# Tuning a minibinder against a sigma-70 region 2 protein

The starting design is an 88-residue minibinder with three helices. Its second helix supplies most of the interface, flanked by contacts from the first and third. The target is an RNA polymerase sigma-70 region 2 domain-containing protein from Cytophagales.

Target sequence: MTDIEMIRMIKDKDQRGLTLLYESFRPEFVNWITKFTGCNGEDASEYYQAAVLIMYDNIHNGRLEDLRSSLKTYLFSIGKNLIWDRNRQQGRTEKIKAEYYLQMHMGNTNNERDQLIEENNLNLISRCFDQLGDPCHTLLDLFYYQKKSMEEITVELNYKNTDSAKNQKYKCIERLRKLVDTEKARLEIE

Starting design: MLADEIRDLRRELDDDDDDDDDVRRILRKLARRLIRQYKILAYLDIWKDIEASGGGDEEDAEILEKLYRRQEKKLAVLQRVIEILRRA

The predicted pose of the binder on its target:
């Protein structure tokens, strides 16, 4: 069955035209859209049904004036537009949900005094940590920020054993404490 | 673990995608806030250990625990929102 014959049947309101259209491209379309989107078979069938009805309506109502490509290519372009539209609408909905959830759970700020105290102490420790030289800076970053176990750190930094790494971590915390104490004393004089 | 999560999240956000929708922009902002939140918790853990090594005041330890729990709640909220948006 040629594309021209199928178009003529649809324009002539021959019910066989819709049936032939529906059956002609289904395996190829379903295979393509499943691979393109990762959707399941039920969703793929839904997309196909919608795409066929849109194409049928366009042909039936004379809106397909100049077909520069095959009916198959045209059908697949309709499918691409349906996927794009669905993804855009779904994205808007999830954005609204995310903003509402953030507002409900993070819109209540702590009082201004608690926030200022928190920021000042975090800034102090951050500055002192940046002044901490290696190997301490690397060891503490691996442990506290990257959440690596002492066993992993022992291997990565080539310590003799886990106890050696633990002892070094303790010394690094003591060194950092001294930097913090020194910086606090300096700030109090100012 | 955490390094893997941060690396995966950065790789996901660094994809050069023609589909530049609002959800992807929000995810990039939330990823930056999540990374910052992990740093804040790390600094609070360090602060707790500094105070413990110095024979810390019980009142100071209580303040640090309160601050830690507050920041931990913020992390959980950020993680939940990112999870919701990545499912979309």
């Amino acid at each position: 069955m040629t594309d021209i014959e199928m178009i003529r049947m649809i324009k002539d309101k021959d019910q066989r035209g819709l049936t032939l259209l529906y059956e002609s491209f289904r395996p190829e379309f379903v295979n393509w859209i499943t691979k393109f989107t990762g959707c399941n078979g039920e969703d793929a069938s839904e997309y196909y049904q919608a795409a066929v009805l849109i194409m049928y309506d366009n042909i039936h109502n004379g809106r397909l004036e100049d077909l520069r490509s095959s009916l198959k290519t045209y059908l697949f372009s309709i499918g691409k537009n349906l996927i794009w539209d669905r993804n855009r609408q779904q994205g808007r909905t999830e954005k609204i949900k995310a903003e509402y959830y953030l507002q409900m759970h993070m819109g209540n700020t702590n009082n201004e005094r608690d926030q200022l105290i928190e920021e000042n102490n975090l800034n102090l420790i951050s500055r002192c940590f940046d002044q901490l030289g290696d190997p301490c800076h690397t060891l503490l970053d691996l442990f506290y920020y990257q959440k690596k176990s002492m066993e992993e750190i022992t291997v990565e930094l080539n310590y003799k054993n886990t106890d050696s790494a633990k002892n070094q971590k303790y010394k690094c915390i003591e060194r950092l404490r001294k930097l913090v104490d020194t910086e606090k004393a300096r700030l109090e004089i100012e | 673990m955490l390094a893997d999560e941060i690396r995966d999240l950065r790789r996901e956000l660094d994809d050069d995608d023609d589909d530049d929708d609002d959800v992807r922009r929000i995810l990039r902002k939330l990823a930056r806030r999540l990374i910052r939140q992990y740093k804040i918790l790390a600094y609070l853990d360090i602060w707790k250990d500094i105070e413990a090594s110095g024979g810390g005041d019980e009142e100071d330890a209580e303040i640090l625990e309160k601050l830690y729990r507050r920041q931990e709640k913020k992390l959980a909220v950020l993680q939940r929102v990112i999870e919701i948006l990545r499912r979309a």

Every structure and binding outcome here is predicted by computation, not measured.

Binder A42, D45, I46 and D49 gather around target Y144, while binder I40, L44 and W47 lie along the target helix bearing L122 and I125. Helix 3 reaches target L102, M106 and E118. Each step swaps binder residues in the parent sequence, the best design so far, and only improvements are carried forward.

## The flanks and the central helix

Step 1. Binder L2 rests on target Q146 and K147, and binder L85 grazes target K95. Do L2->M and L85->Q improve binding?

Prediction: No, they are roughly neutral. M2 only brushes target K147, and Q85 brushes target E94 and A98, suggesting that these end positions contribute little.

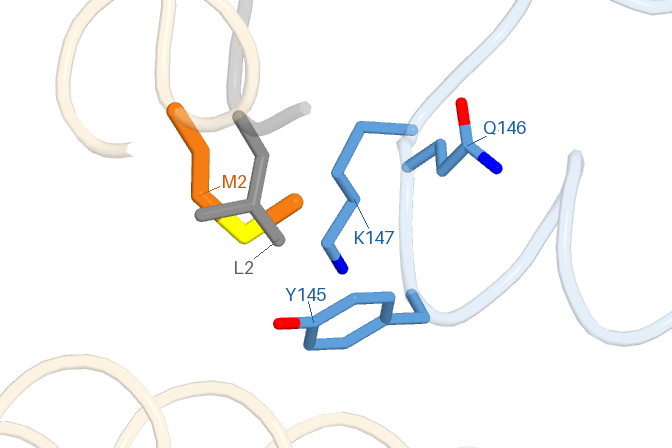
L2->M beside target Y145, Q146 and K147, with the old side chain gray, the new one orange and target residues blue. In every panel, a dashed line is a polar contact in that particular model; the text goes by what most predictions agree on, which may be fewer bonds.

Step 2. Binder V77 and V81 touch target M106 and L102, respectively. How does binding shift, if at all, with V77->M and V81->L?

Prediction: It hardly shifts. The binder moves, placing both new side chains against target Q49, and apparently trades one set of contacts for a comparable one.

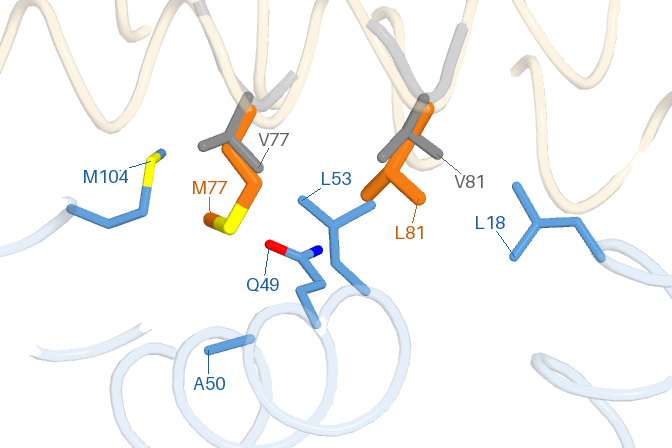
V77->M and V81->L near target Q49, A50 and L53, with the old binder overlaid on the new pose.

Step 3. Binder D19 has no steady partner, while A42 nestles against target Y144 and Y145. Do D19->I and A42->I improve affinity?

Prediction: No, affinity drops. I19 stays off the target, I42 keeps only target Y145, and binder I6 and K39 lose that tyrosine. A branched side chain may be too bulky at 42, though neither swap is tested alone.

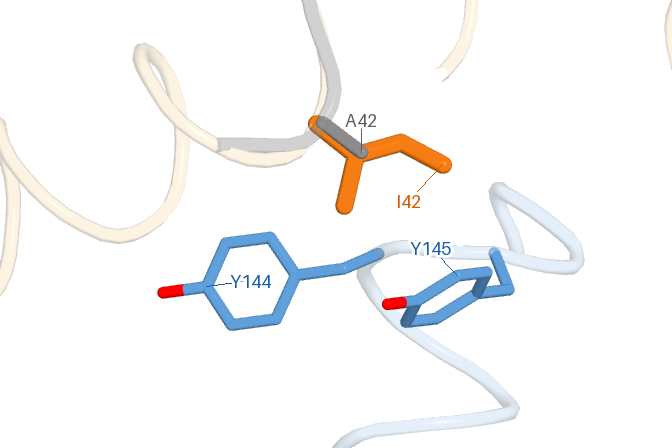
A42->I beside target Y144 and Y145, with the old binder overlaid on the new pose.

Step 4. Binder I6 touches target Y145, and L44 touches target L122. Do I6->H and L44->F make a weaker binder?

Prediction: No, binding is about unchanged. H6 has no lasting contact, while F44 adds target E118, so loss and gain may cancel.

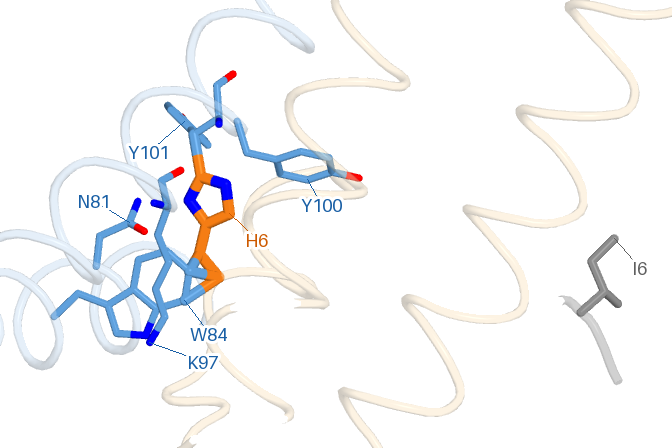
I6->H with target W84, Y100 and Y101, the old binder overlaid on the new pose.

Step 5. Binder D22 has no steady partner, and V77 lies on target M106. Do D22->Q and V77->E improve binding?

Prediction: No, they make it worse. Q22 finds no partner either, and in the shifted pose E77 merely grazes target L53. Replacing a nonpolar contact with a charge is a plausible cost.

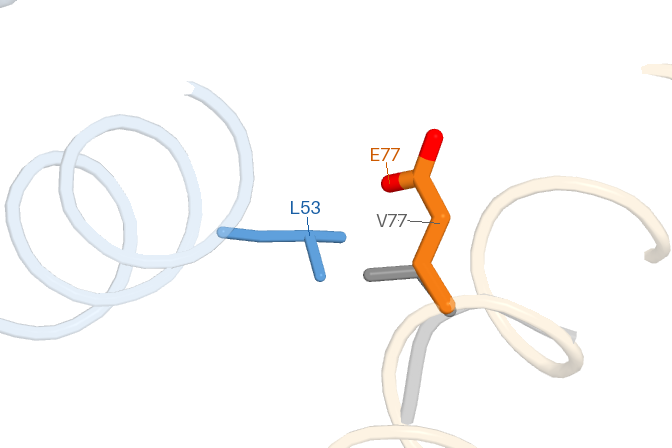
V77->E near target L53, with the old binder overlaid on the new pose.

## Around target S126, Y145 and R177

Step 6. Binder Y43 lies against target I125, S126 and F129. How does binding shift with Y43->E?

Prediction: It shifts upward, and E43 joins the parent sequence. The glutamate hydrogen-bonds to target S126 and Y145, whose hydroxyls probably suit a carboxylate better than an aromatic ring. As the pose adjusts, binder S53 also gains a hydrogen bond to target R177.

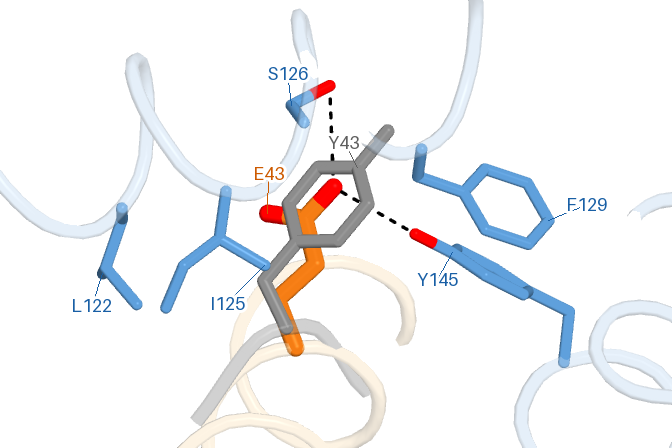
Y43->E among target I125, S126, F129 and Y145.

Step 7. Binder I50 touches target L176 and R177, and V77 now meets target Y101, L102, H105 and M106. Do I50->L and V77->L improve affinity?

Prediction: No, affinity drops. L50 adds target I125, but L77 loses its whole patch, and binder E43 no longer packs against target S126. Even conservative changes of shape seem able to unsettle the fit.

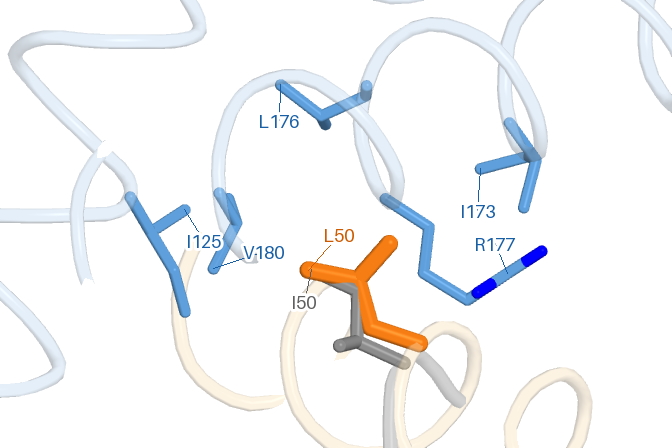
I50->L near target I125, L176 and R177, with the old binder overlaid on the new pose.

Step 8. Binder M1 has no steady contact, while E43 hydrogen-bonds to target S126 and Y145. Do M1->W and E43->W weaken binding?

Prediction: Yes, greatly. W1 reaches target K147, and W43 rests on target S126 without either hydrogen bond. Losing those bonds is the likely cause, in keeping with step 6.

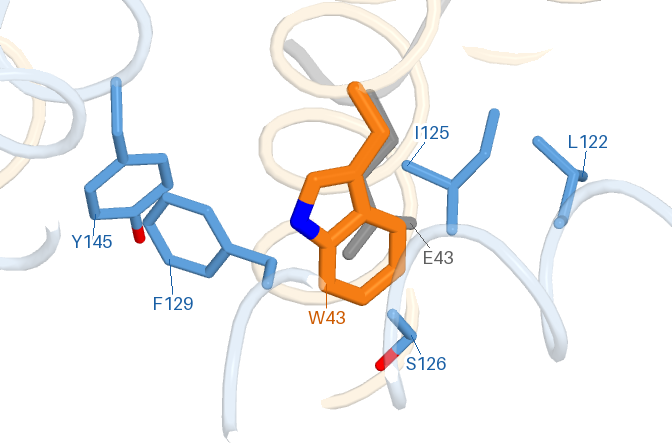
E43->W among target I125, S126, F129 and Y145.

Step 9. Binder K39 leans on target Y145, and A42 on target Y144 and Y145. Do K39->Y and A42->N improve binding?

Prediction: No, they make it far worse. No reliable pose emerges, so there are no new contacts to read. Crowding at the target's tyrosine pair is one possibility.

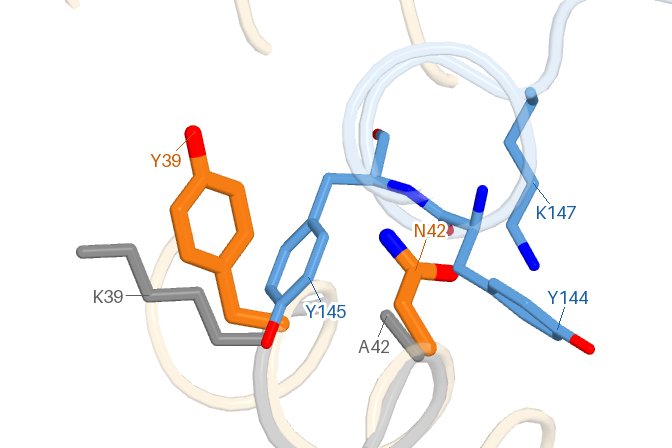
K39->Y and A42->N near target Y144, Y145 and K147, overlaid on the parent's pose.

Step 10. Binder A42 sits against that tyrosine pair, while D45 touches target Y144 and forms a salt bridge with target K147. How does binding shift with A42->L and D45->E?

Prediction: It shifts sharply downward, and the binder cannot be placed with confidence. All three larger residues at 42 accompany losses, which suggests a tight space, although each comes with a second swap.

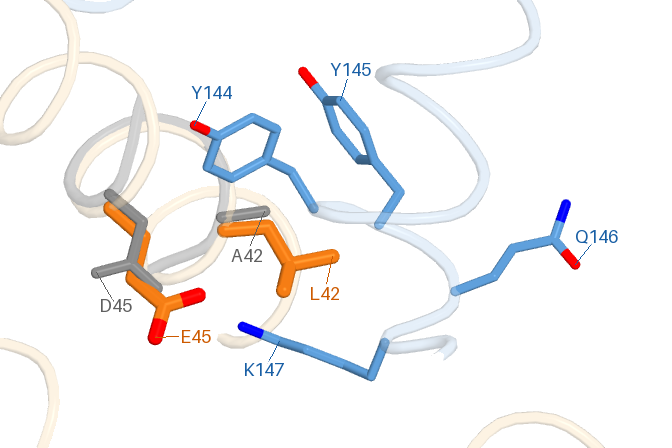
A42->L and D45->E near target Y144, Y145 and K147, overlaid on the parent's pose.

## Along the target helix bearing E118 and L122

Step 11. Binder L30 has no steady partner, and I40 now only grazes target L122. Do L30->I and I40->L improve affinity?

Prediction: No, affinity drops steeply. I30 stays off the target and L40 settles against target L122, but binder E43 loses both hydrogen bonds. The shifted pose appears to sacrifice more than it gains.

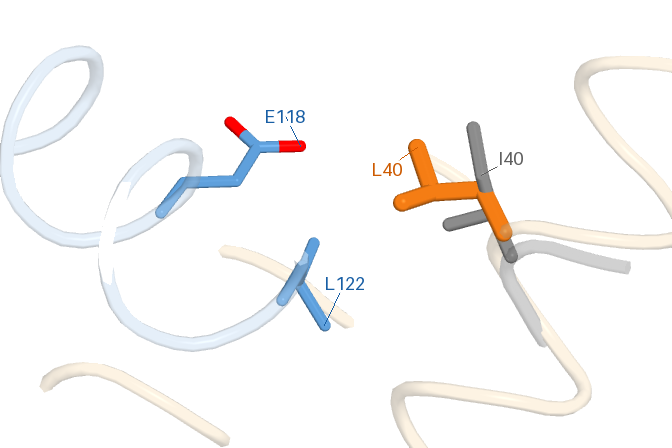
I40->L beside target E118 and L122.

Step 12. Binder I63 makes no lasting contact, and L67 touches target E118. Do I63->F and L67->M make a weaker binder?

Prediction: No, a stronger one, and both swaps are kept. F63 lies against target D114 and I117, M67 retains target E118, and binder K66 gains a salt bridge to target D114. The larger ring probably spans a gap that isoleucine cannot.

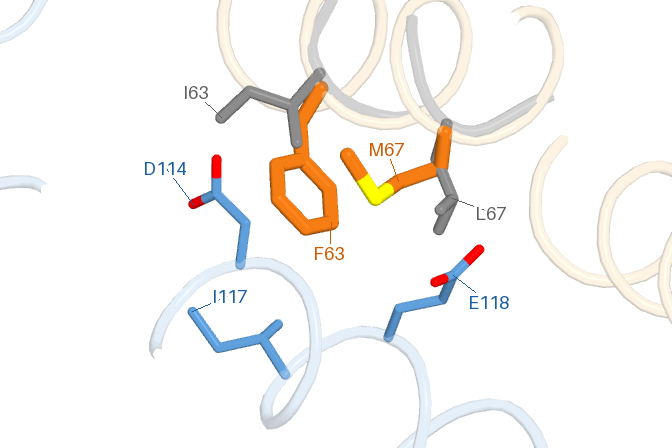
I63->F and L67->M near target D114, I117 and E118, with the old binder overlaid on the new pose.

Step 13. Binder L44 touches target L122, and S53 hydrogen-bonds to target R177. Do L44->W and S53->D improve binding?

Prediction: No, they make it worse. W44 adds target E118 and N121, and D53 forms a salt bridge with target R177. However, binder W47 loses target E118 and L122, and E43 loses its hydrogen bond to target S126. The new tryptophan may displace its neighbors.

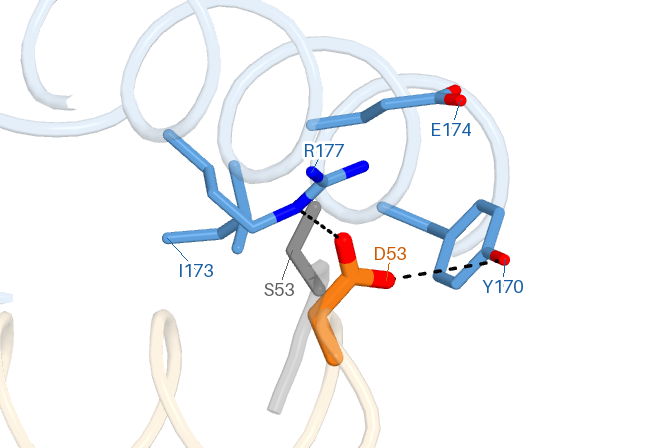
S53->D near target I173 and R177, with the old binder overlaid on the new pose.

Step 14. Binder A3 brushes target Q146, and M67 rests on target E118. How does binding shift with A3->E and M67->L?

Prediction: It stays about level, and the parent sequence stands. Both positions keep their partners. Restoring leucine at little apparent cost hints that F63 matters more to the gain in step 12.

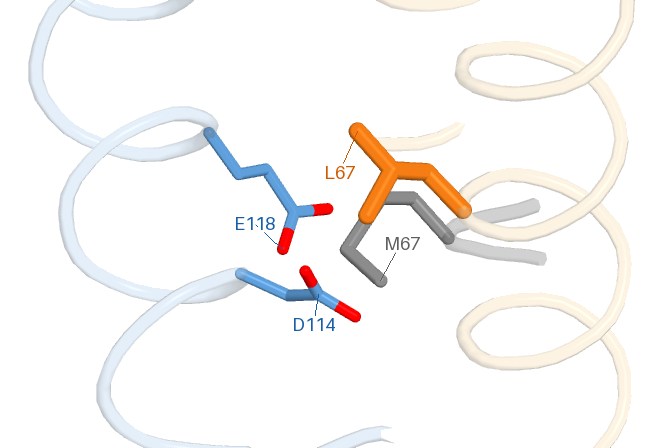
M67->L beside target D114 and E118.

## The far end of helix 3

Step 15. Binder K66 pairs with target D114, while V77 now lacks a steady contact. Do K66->R and V77->R improve affinity?

Prediction: No, affinity falls a long way. R66 pairs with target E94 instead, and R77 meets target A50. Other salt bridges form, but they apparently cannot make up for leaving the earlier arrangement.

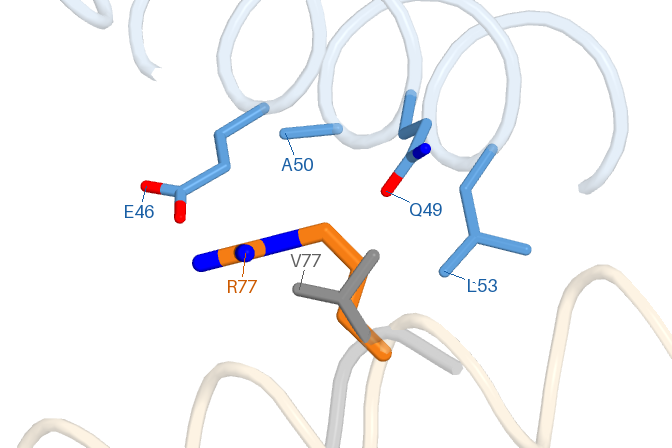
V77->R near target E46, Q49, A50 and L53.

Step 16. Neither binder I26 nor V81 has a steady partner in the current pose. Do I26->M and V81->Y weaken binding?

Prediction: No, they strengthen it, and both are kept. M26 meets target K97, Y100 and Y101, while Y81 covers target I96, E99, Y100 and Q103. Binder V77 and L78 also close on target Y100. Burying that ring likely outweighs bringing binder D22 near the like-charged target E94, though neither swap can be credited alone.

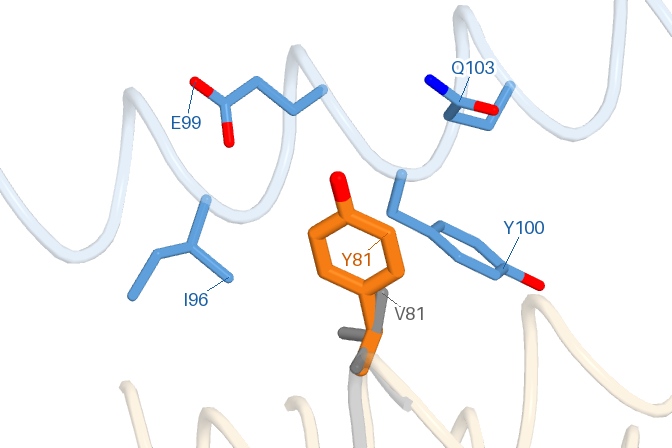
V81->Y near target I96, E99, Y100 and Q103, with the old binder overlaid on the new pose.

## The whole interface

The best design carries I26->M, Y43->E, I63->F, L67->M and V81->Y. It is predicted to bind far better than the start, with a confidently modelled interface.

Final design: MLADEIRDLRRELDDDDDDDDDVRRMLRKLARRLIRQYKILAELDIWKDIEASGGGDEEDAEFLEKMYRRQEKKLAVLQRYIEILRRA

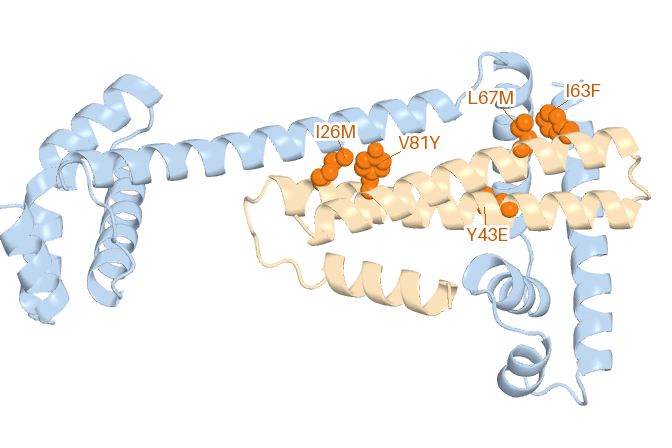
The final complex, with the target pale blue, the binder pale orange and side chains that differ from the start as orange spheres.

The predictions favor a central helix anchored by a carboxylate at binder position 43, hydrogen-bonded to target S126 and Y145. Around it, the best design keeps a small A42 against the target's tyrosine pair, an acidic D45 facing target K147, and hydrogen bonds from D49 to target Y144 and from S53 to target R177. Binder L44, I46, W47 and I50 supply nonpolar packing.

Farther out, the predictions favor large nonpolar or aromatic side chains at previously idle positions: F63 against target I117, and M26 together with Y81 around target Y100. They disfavor variants with extra bulk at 42, an aromatic ring at 43, tryptophan at 44 or a charge at 77, although most of that evidence comes from paired swaps. New contacts that come at the expense of binder E43's hydrogen bonds are predicted to be a poor trade.